Substitutions in a minibinder against ribosome-binding factor A

The target was ribosome-binding factor A from Bradymonadales.

Target sequence: MAHSKRGYKRSTRVAQQLHEVIAMLLLSDVDDPRVQKVQVISVEVSPDLTNAKIFYVMLDQREADPKTQAGLERIEGYLKHEIGKQLDLRYMPHLTFIYDESVERGRHMDELLSNLDIPEEDV

Starting binder sequence: SMLEEVKRVIRETLKENLPKLSYEALEAGDMEEFKKIFRLLKKNMSKKQMKVFKEILAKGGIEAVRRLIVYQFKKVLNQ

Computed backbone of the complex, before any changes:
Amino acid sequence: MAHSKRGYKRSTRVAQQLHEVIAMLLLSDVDDPRVQKVQVISVEVSPDLTNAKIFYVMLDQREADPKTQAGLERIEGYLKHEIGKQLDLRYMPHLTFIYDESVERGRHMDELLSNLDIPEEDV
Amino acid sequence: SMLEEVKRVIRETLKENLPKLSYEALEAGDMEEFKKIFRLLKKNMSKKQMKVFKEILAKGGIEAVRRLIVYQFKKVLNQ
Repeated sequence: MAHSKRGYKRSTRVAQQLHEVIAMLLLSDVDDPRVQKVQVISVEVSPDLTNAKIFYVMLDQREADPKTQAGLERIEGYLKHEIGKQLDLRYMPHLTFIYDESVERGRHMDELLSNLDIPEEDV
Repeated sequence: SMLEEVKRVIRETLKENLPKLSYEALEAGDMEEFKKIFRLLKKNMSKKQMKVFKEILAKGGIEAVRRLIVYQFKKVLNQ
């Protein structure tokens, strides 16, 4: 039996792991047309690891879509099943999907910056 | 580097499937073409190579992954 030293930083690590797994599942494994344009922006996990807030935006519009929200809620069980296969979680948090209106406000700032002559980073 | 290995696998996969793929649809943001290509890439990549995509997707979203594939597709078409 492996012992893990996961203090109060554990919720941040789980949040990062959930973000990577959920984003990949939505891209490669889910065919529901209502969620095809979803992009996960961030994940927040409660300190007791029982709840995860999945913040998302829509690629093709700037406002929430009730059909997309319903689609995400319908596939929650599937997502939890796949997450359990990929991550070694002690407890599976409840997933709450939240449209992130703050990203839309942030896009205005990014548009202003993109109009400046700032060199692109090399890869 | 792992990124350069991923880029090579993308190019090889695109070359192998070229008649079935549309650069124009991918560049335009067609999600069906993007997912089709991505699923082909997933079949040809190791778990370590796929981790590169997971990181790019989490940091830059679908657009970052699409741009990576578009750049490699353009290289295939120009070669």

All structures and changes in binding described here were predicted by computation, and none was measured.

1. Phe53Val+Leu57Tyr, both in binder helix 4, lowered predicted affinity relative to the starting design, which remained the baseline (the best design so far). Binder Leu57 had rested against target Ala23, Met24 and Leu27, while binder Phe53 only grazed Met24. The variant could not be placed on the target with confidence. A larger, more polar tyrosine may suit this hydrophobic patch poorly, but the step did not separate the two substitutions.

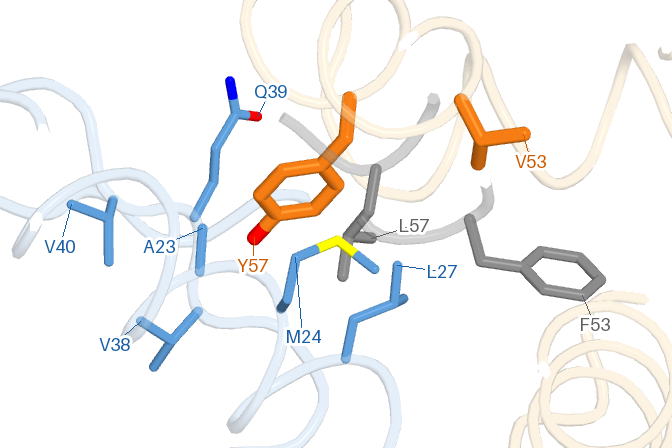
Phe53Val+Leu57Tyr near target Ala23, Met24 and Leu27, with old side chains in gray, new ones in orange and target residues in blue. Dashes in these pictures mark polar contacts in a single prediction; a bond that most other predictions lack is treated as absent in the text.

2. Lys35Tyr, in binder helix 3, was predicted to destabilize the complex greatly and was discarded. The lysine had lain along target Leu27 and Gln36, hydrogen bonding to Gln36 and to the backbone of Val30. No reliable pose emerged for the variant. A rigid ring probably cannot reproduce lysine's combination of a flexible nonpolar stem and a hydrogen-bonding tip.

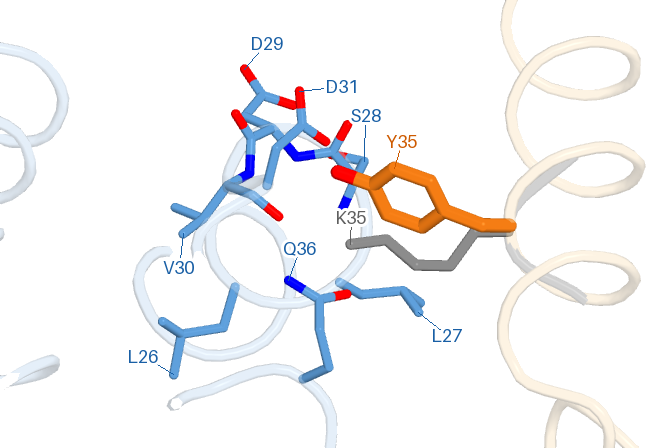
Lys35Tyr, overlaid on the earlier pose, with target Leu27, Val30 and Gln36.

3. Phe38Lys+Lys42Tyr, also in helix 3, gave much lower predicted affinity and was not kept. Binder Phe38 had covered target Met24, Leu27 and Ser28, and binder Lys42 had formed a hydrogen bond to target Ser28 and a salt bridge with Asp29. The variant's binding mode was uncertain. Either a charge placed against nonpolar residues or the removal of the salt bridge could account for the loss.

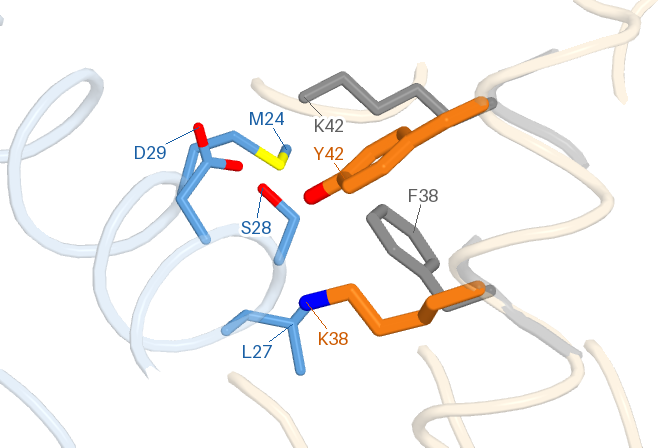
Phe38Lys+Lys42Tyr, overlaid on the earlier pose, with target Met24, Leu27, Ser28 and Asp29.

4. With Arg39Lys in helix 3, predicted affinity was lower, and the baseline stood. The arginine had paired with target Asp31 while hydrogen bonding to the backbone of target Ser28. The lysine's contacts could not be assigned reliably. Since the positive charge was preserved, the result suggests that arginine's reach and its forked set of hydrogen-bond donors mattered here.

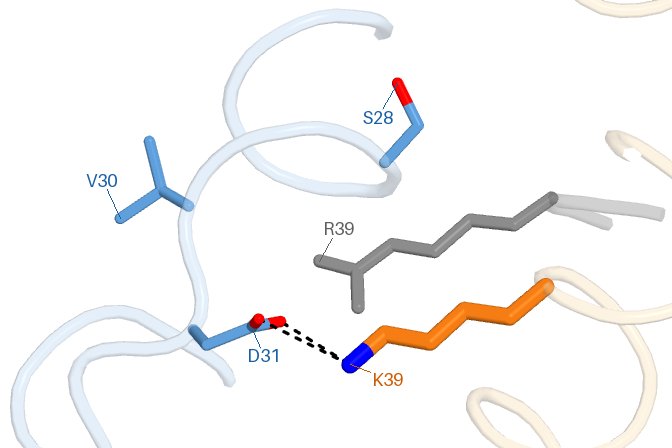
Arg39Lys beside target Ser28, Val30 and Asp31.

5. Phe38Trp+Gly61Ala was predicted to be strongly destabilizing and was set aside. Binder Phe38 had contacted target Met24, Leu27 and Ser28, whereas Gly61, in a binder loop, only brushed target Gln39. The variant had no dependable pose. Tryptophan may have crowded the target helix, or alanine may have strained a loop that relied on glycine's backbone freedom.

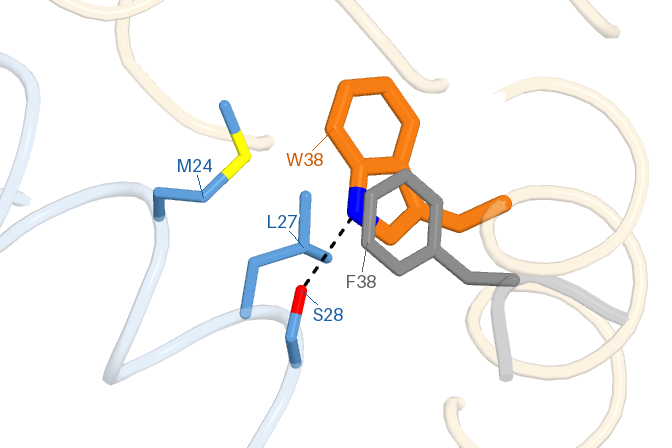
Phe38Trp with target Met24, Leu27 and Ser28.

6. Phe53Leu reduced predicted affinity, so phenylalanine was retained. This helix 4 residue had made only marginal contact with target Met24, and the variant's placement was uncertain, so the contacts did not explain the loss. The ring may help support the binder's own helices, which would also be consistent with step 1.

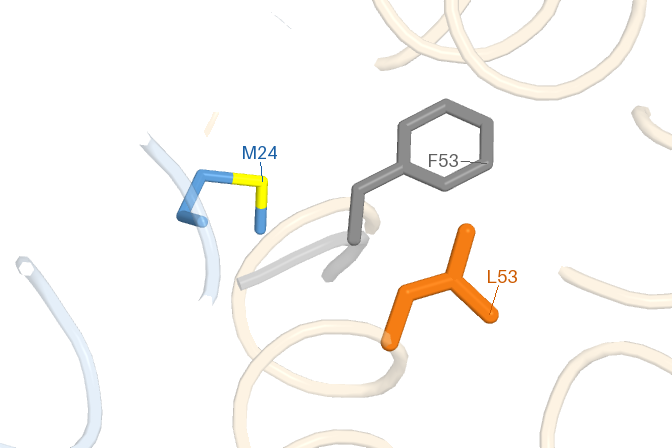
Phe53Leu near target Met24.

7. Phe34Leu, in helix 3, left predicted affinity about the same and was not adopted. Leucine sat against target Leu27 as phenylalanine had, suggesting that an aromatic ring was unnecessary for this contact. Elsewhere, binder Lys35 gained a hydrogen bond to the backbone of target Leu27, and binder Tyr71 met target Pro119, with no net benefit.

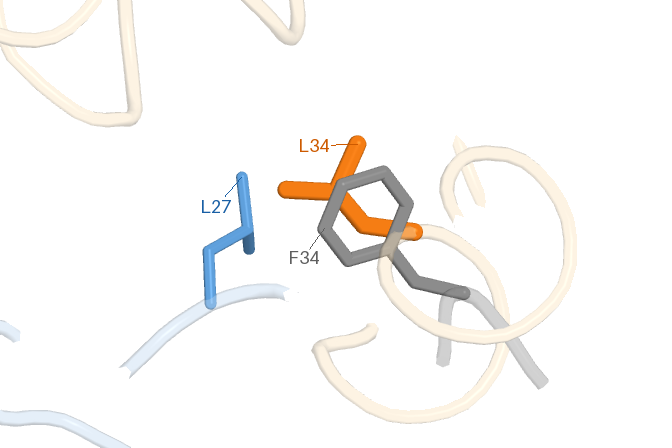
Phe34Leu beside target Leu27.

8. Ala58Lys, in helix 4, made predicted affinity much lower and was rejected. The alanine's methyl group had lain against target His19. No trustworthy pose was obtained with lysine, whose long, charged side chain may not fit where binder and target helices approach closely.

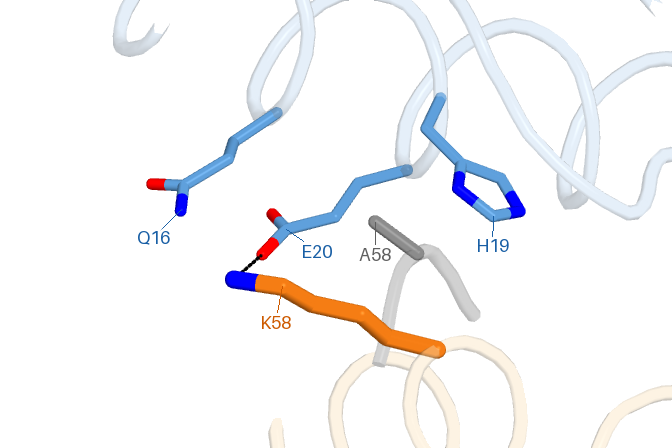
Ala58Lys with target Gln16, His19 and Glu20.

9. Met31Gln+Leu57Glu was predicted to destabilize the complex severely, and the baseline was unchanged. Met31, in binder helix 3, had leaned on target Lys37, and binder Leu57 on target Ala23, Met24 and Leu27. The new contacts were uncertain. Burying a carboxylate on that nonpolar patch would probably be costly, although both substitutions replaced a hydrophobic contact residue and either could have contributed.

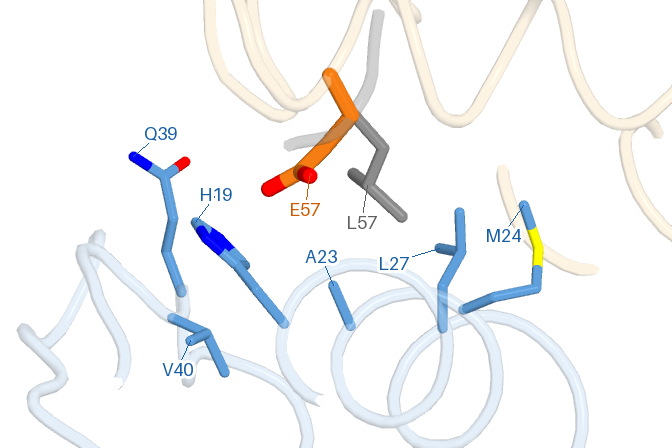
Leu57Glu, overlaid on the earlier pose, with target Ala23, Met24 and Leu27.

10. Phe38Ala+Lys54Met gave much higher predicted affinity and became the baseline. In binder helix 3, Ala38 touched only target Leu27, giving up phenylalanine's contacts with Met24 and Ser28. In helix 4, binder Met54 lay against both target Glu20 and Met24, where lysine had reached only Met24. Binder Phe53 now settled onto Met24, and binder Ala58 onto Glu20. Binder Lys35 lost its hydrogen bond to target Gln36 and gained one to the backbone of Leu27. Less bulk at position 38 and a more hydrophobic residue at 54 may have let the helices seat more closely, but neither substitution was tested alone.

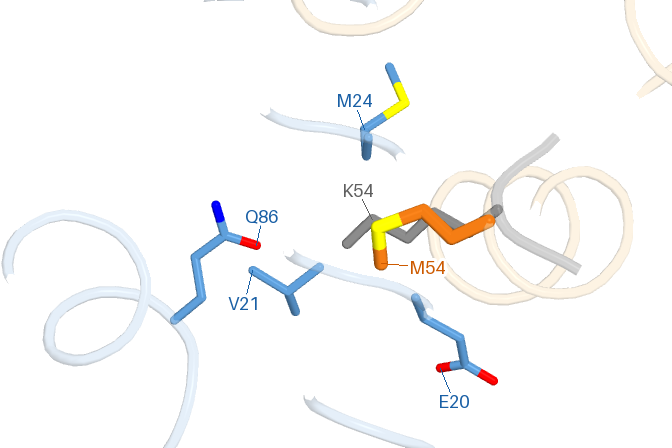
Lys54Met with target Glu20, Val21, Met24 and Gln86.

11. Ala58Gly sharply lowered predicted affinity against the new baseline and was dropped. Alanine had packed against target His19 and Glu20, whereas glycine made only a backbone hydrogen bond to His19. New contacts of binder Met54 with target Val21 and binder Leu68 with target Ile118 did not compensate. Glycine lacks the methyl group and tends to weaken helices. Together with step 8, this suggests that the position needs a side chain, but a small one.

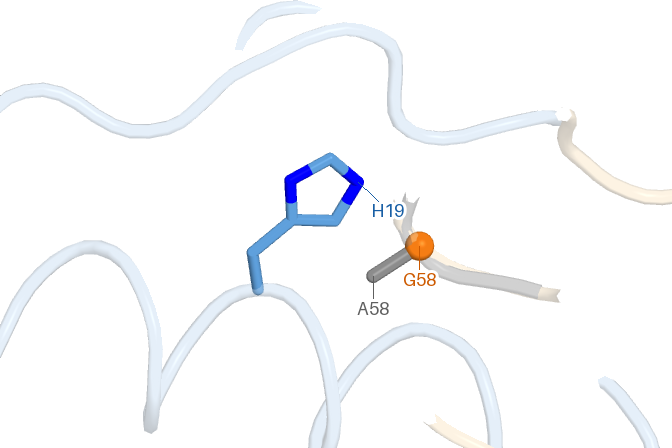
Ala58Gly near target His19, with the old binder overlaid on the new pose.

12. Lys51Asn, in helix 4, was predicted to destabilize the complex greatly and was not carried forward. The lysine had formed a salt bridge with target Glu20, while the shorter, neutral asparagine made no lasting contact with the target. Losing that charge pair was the likely cause. Binder Glu32 gained a hydrogen bond to target Gln36 and binder Leu68 touched target Ile118, but these did not offset the loss.

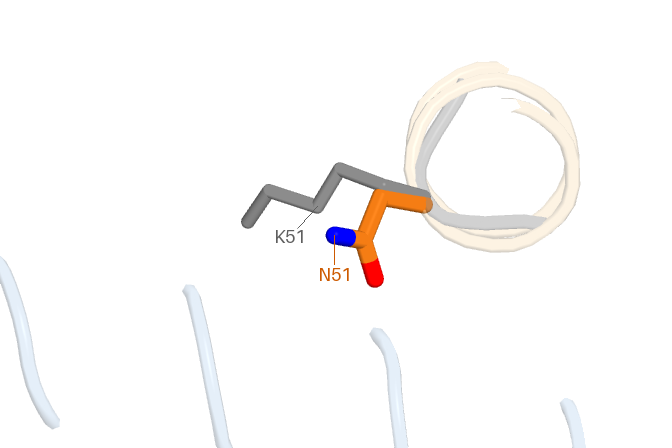
Lys51Asn, with the old binder overlaid on the new pose and no target residue near enough to draw.

13. For Met50Phe, also in helix 4, predicted affinity was far lower, and methionine stayed. It had rested on target Met24, as did binder Phe53, Met54 and Leu57. The variant could not be positioned reliably. A rigid ring may fit this shared space less readily than a flexible methionine.

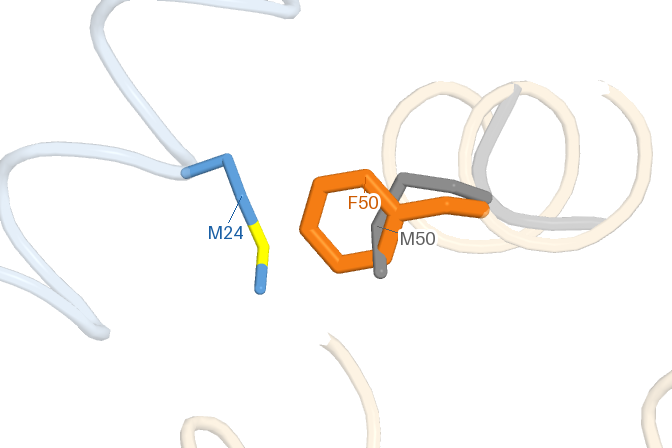
Met50Phe, overlaid on the earlier pose, with target Met24.

14. Glu32Asp, in helix 3, was predicted to stabilize the complex and entered the baseline. Glutamate had scarcely reached target Gln36, whereas aspartate formed a hydrogen bond with it. The charge was unchanged, so the shorter, less mobile side chain may have held its carboxylate in a better position for the glutamine amide.

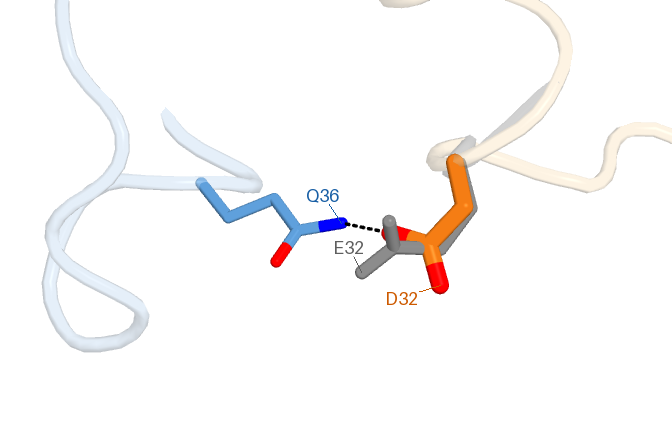
Glu32Asp near target Gln36, with the old binder overlaid on the new pose.

15. Phe34Leu, now made on a baseline carrying Asp32, Ala38 and Met54, raised predicted affinity and was kept. Both the old and new side chains lay against target Leu27, so the contacts did not explain the gain. The same substitution had been neutral in step 7, which suggests that its value depended on the substitutions adopted in between.

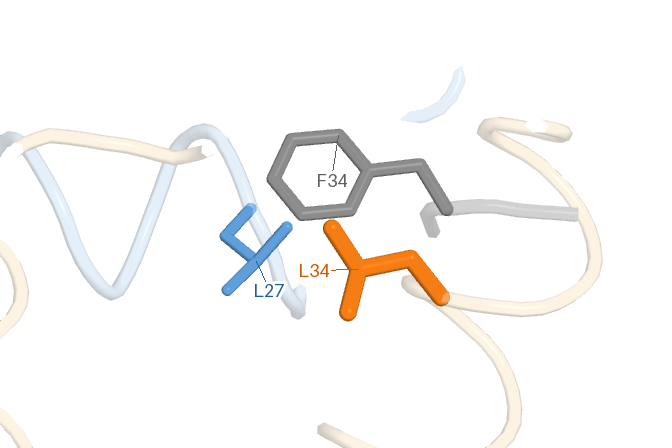
Phe34Leu next to target Leu27.

16. Met50Phe, repeated on the baseline containing Leu34, was predicted to destabilize the complex and was again rejected. This time the phenylalanine was modelled against target Met24, the same partner methionine had. Keeping the contact was therefore not enough, and both results at this position point to a preference for methionine's slimmer, more adaptable shape.

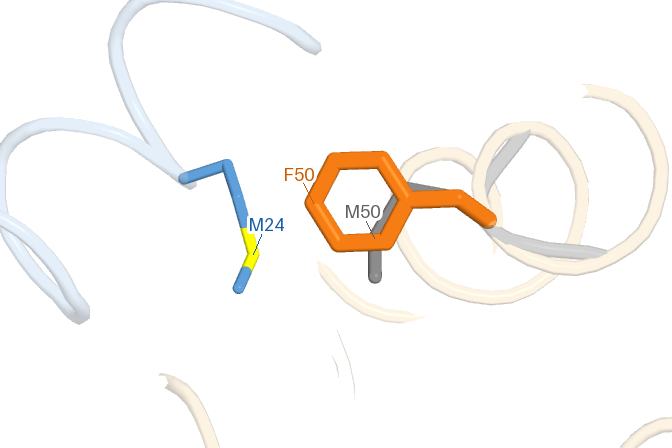
Met50Phe beside target Met24.

17. Leu68Ile, in helix 5, made no appreciable difference to predicted affinity, and the baseline kept leucine. Isoleucine touched target Ile118, where leucine had no consistent contact. Ile118 lay in a loop near the end of the target chain, where mobility may limit the value of an added hydrophobic contact.

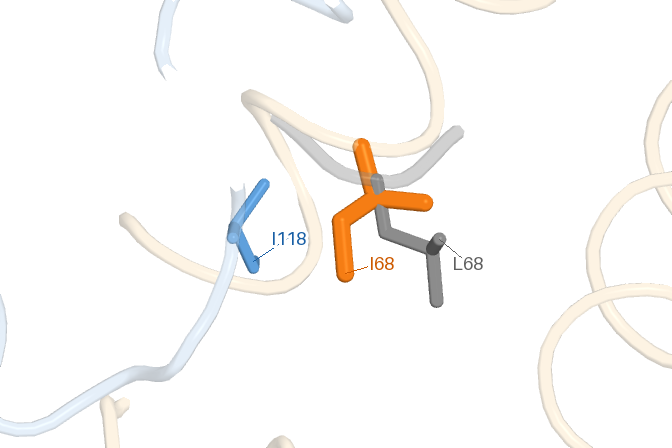
Leu68Ile near target Ile118.

18. After Lys74Gly, also in helix 5, predicted affinity was essentially unchanged, and the substitution was not retained. Neither residue engaged the target steadily, which probably explains why glycine was tolerated here but not at binder position 58.

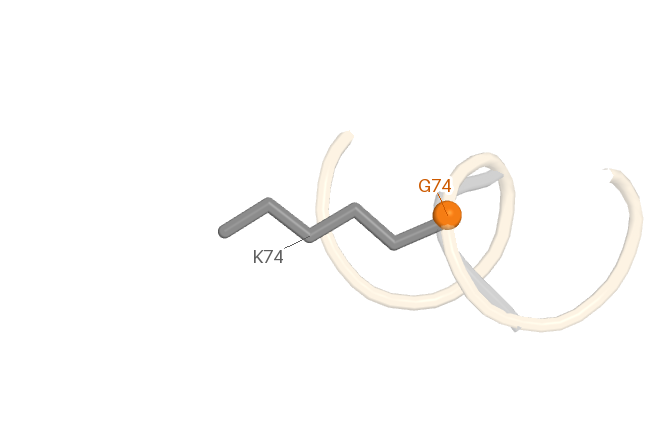
Lys74Gly, with the old binder overlaid on the new pose and no target residue within drawing range.

The best design was the baseline reached in step 15. It carried Glu32Asp+Phe34Leu+Phe38Ala+Lys54Met, had a confidently modelled interface, and showed much higher predicted affinity than the starting design.

Final binder sequence: SMLEEVKRVIRETLKENLPKLSYEALEAGDMDELKKIARLLKKNMSKKQMKVFMEILAKGGIEAVRRLIVYQFKKVLNQ

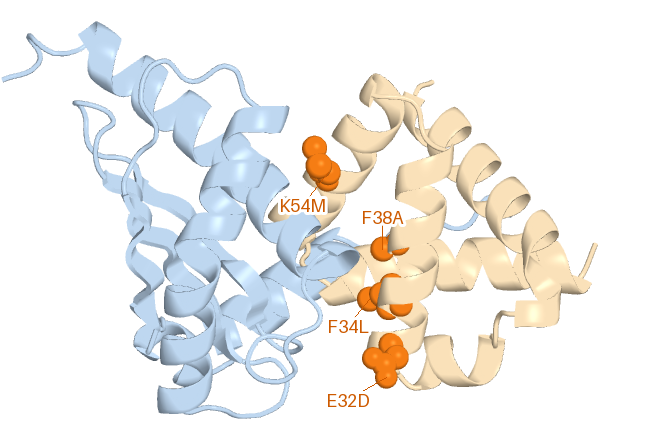
The whole final complex, with the target in pale blue, the binder in pale orange and the side chains that differ from the start as orange spheres.

The predictions favored a binder that covered the target's helical patch of Ala23, Met24 and Leu27 with closely fitting nonpolar side chains. Binder Met50, Phe53, Met54 and Leu57 gathered around target Met24, while binder Leu34, Ala38, Leu57 and the stem of Lys35 met target Leu27. Size preferences varied by position: methionine did better than phenylalanine at 50, phenylalanine better than leucine at 53, and alanine far better than glycine or lysine at 58, opposite target His19 and Glu20. Binder Ala38 and Met54 were supported only as a pair, and Leu34 helped only in the later background.

Around this patch, the predictions favored polar residues of suitable charge and length. Binder Lys51, Lys42 and Arg39 formed salt bridges with target Glu20, Asp29 and Asp31, respectively, and single substitutions supported the choices at 51 and 39. Binder Lys35 hydrogen bonded to the target backbone at Leu26, Leu27 and Val30, and binder Asp32 to target Gln36. Other modelled contacts were never tested individually: binder Met31 with target Gln36 and Lys37, binder Ile62 with target Gln39 and Leu59, and binder Lys7 and Lys75 with target Glu121. Binder Glu55 lay near the like charge of target Glu20, a possible liability that also went untested.

The predictions argued against tyrosine at binder position 35 and against shortening Arg39 or replacing Lys51 with a short neutral residue. On the weaker evidence of paired substitutions, they also disfavored charged or bulkier residues at binder positions 38 and 57, directly over the hydrophobic patch.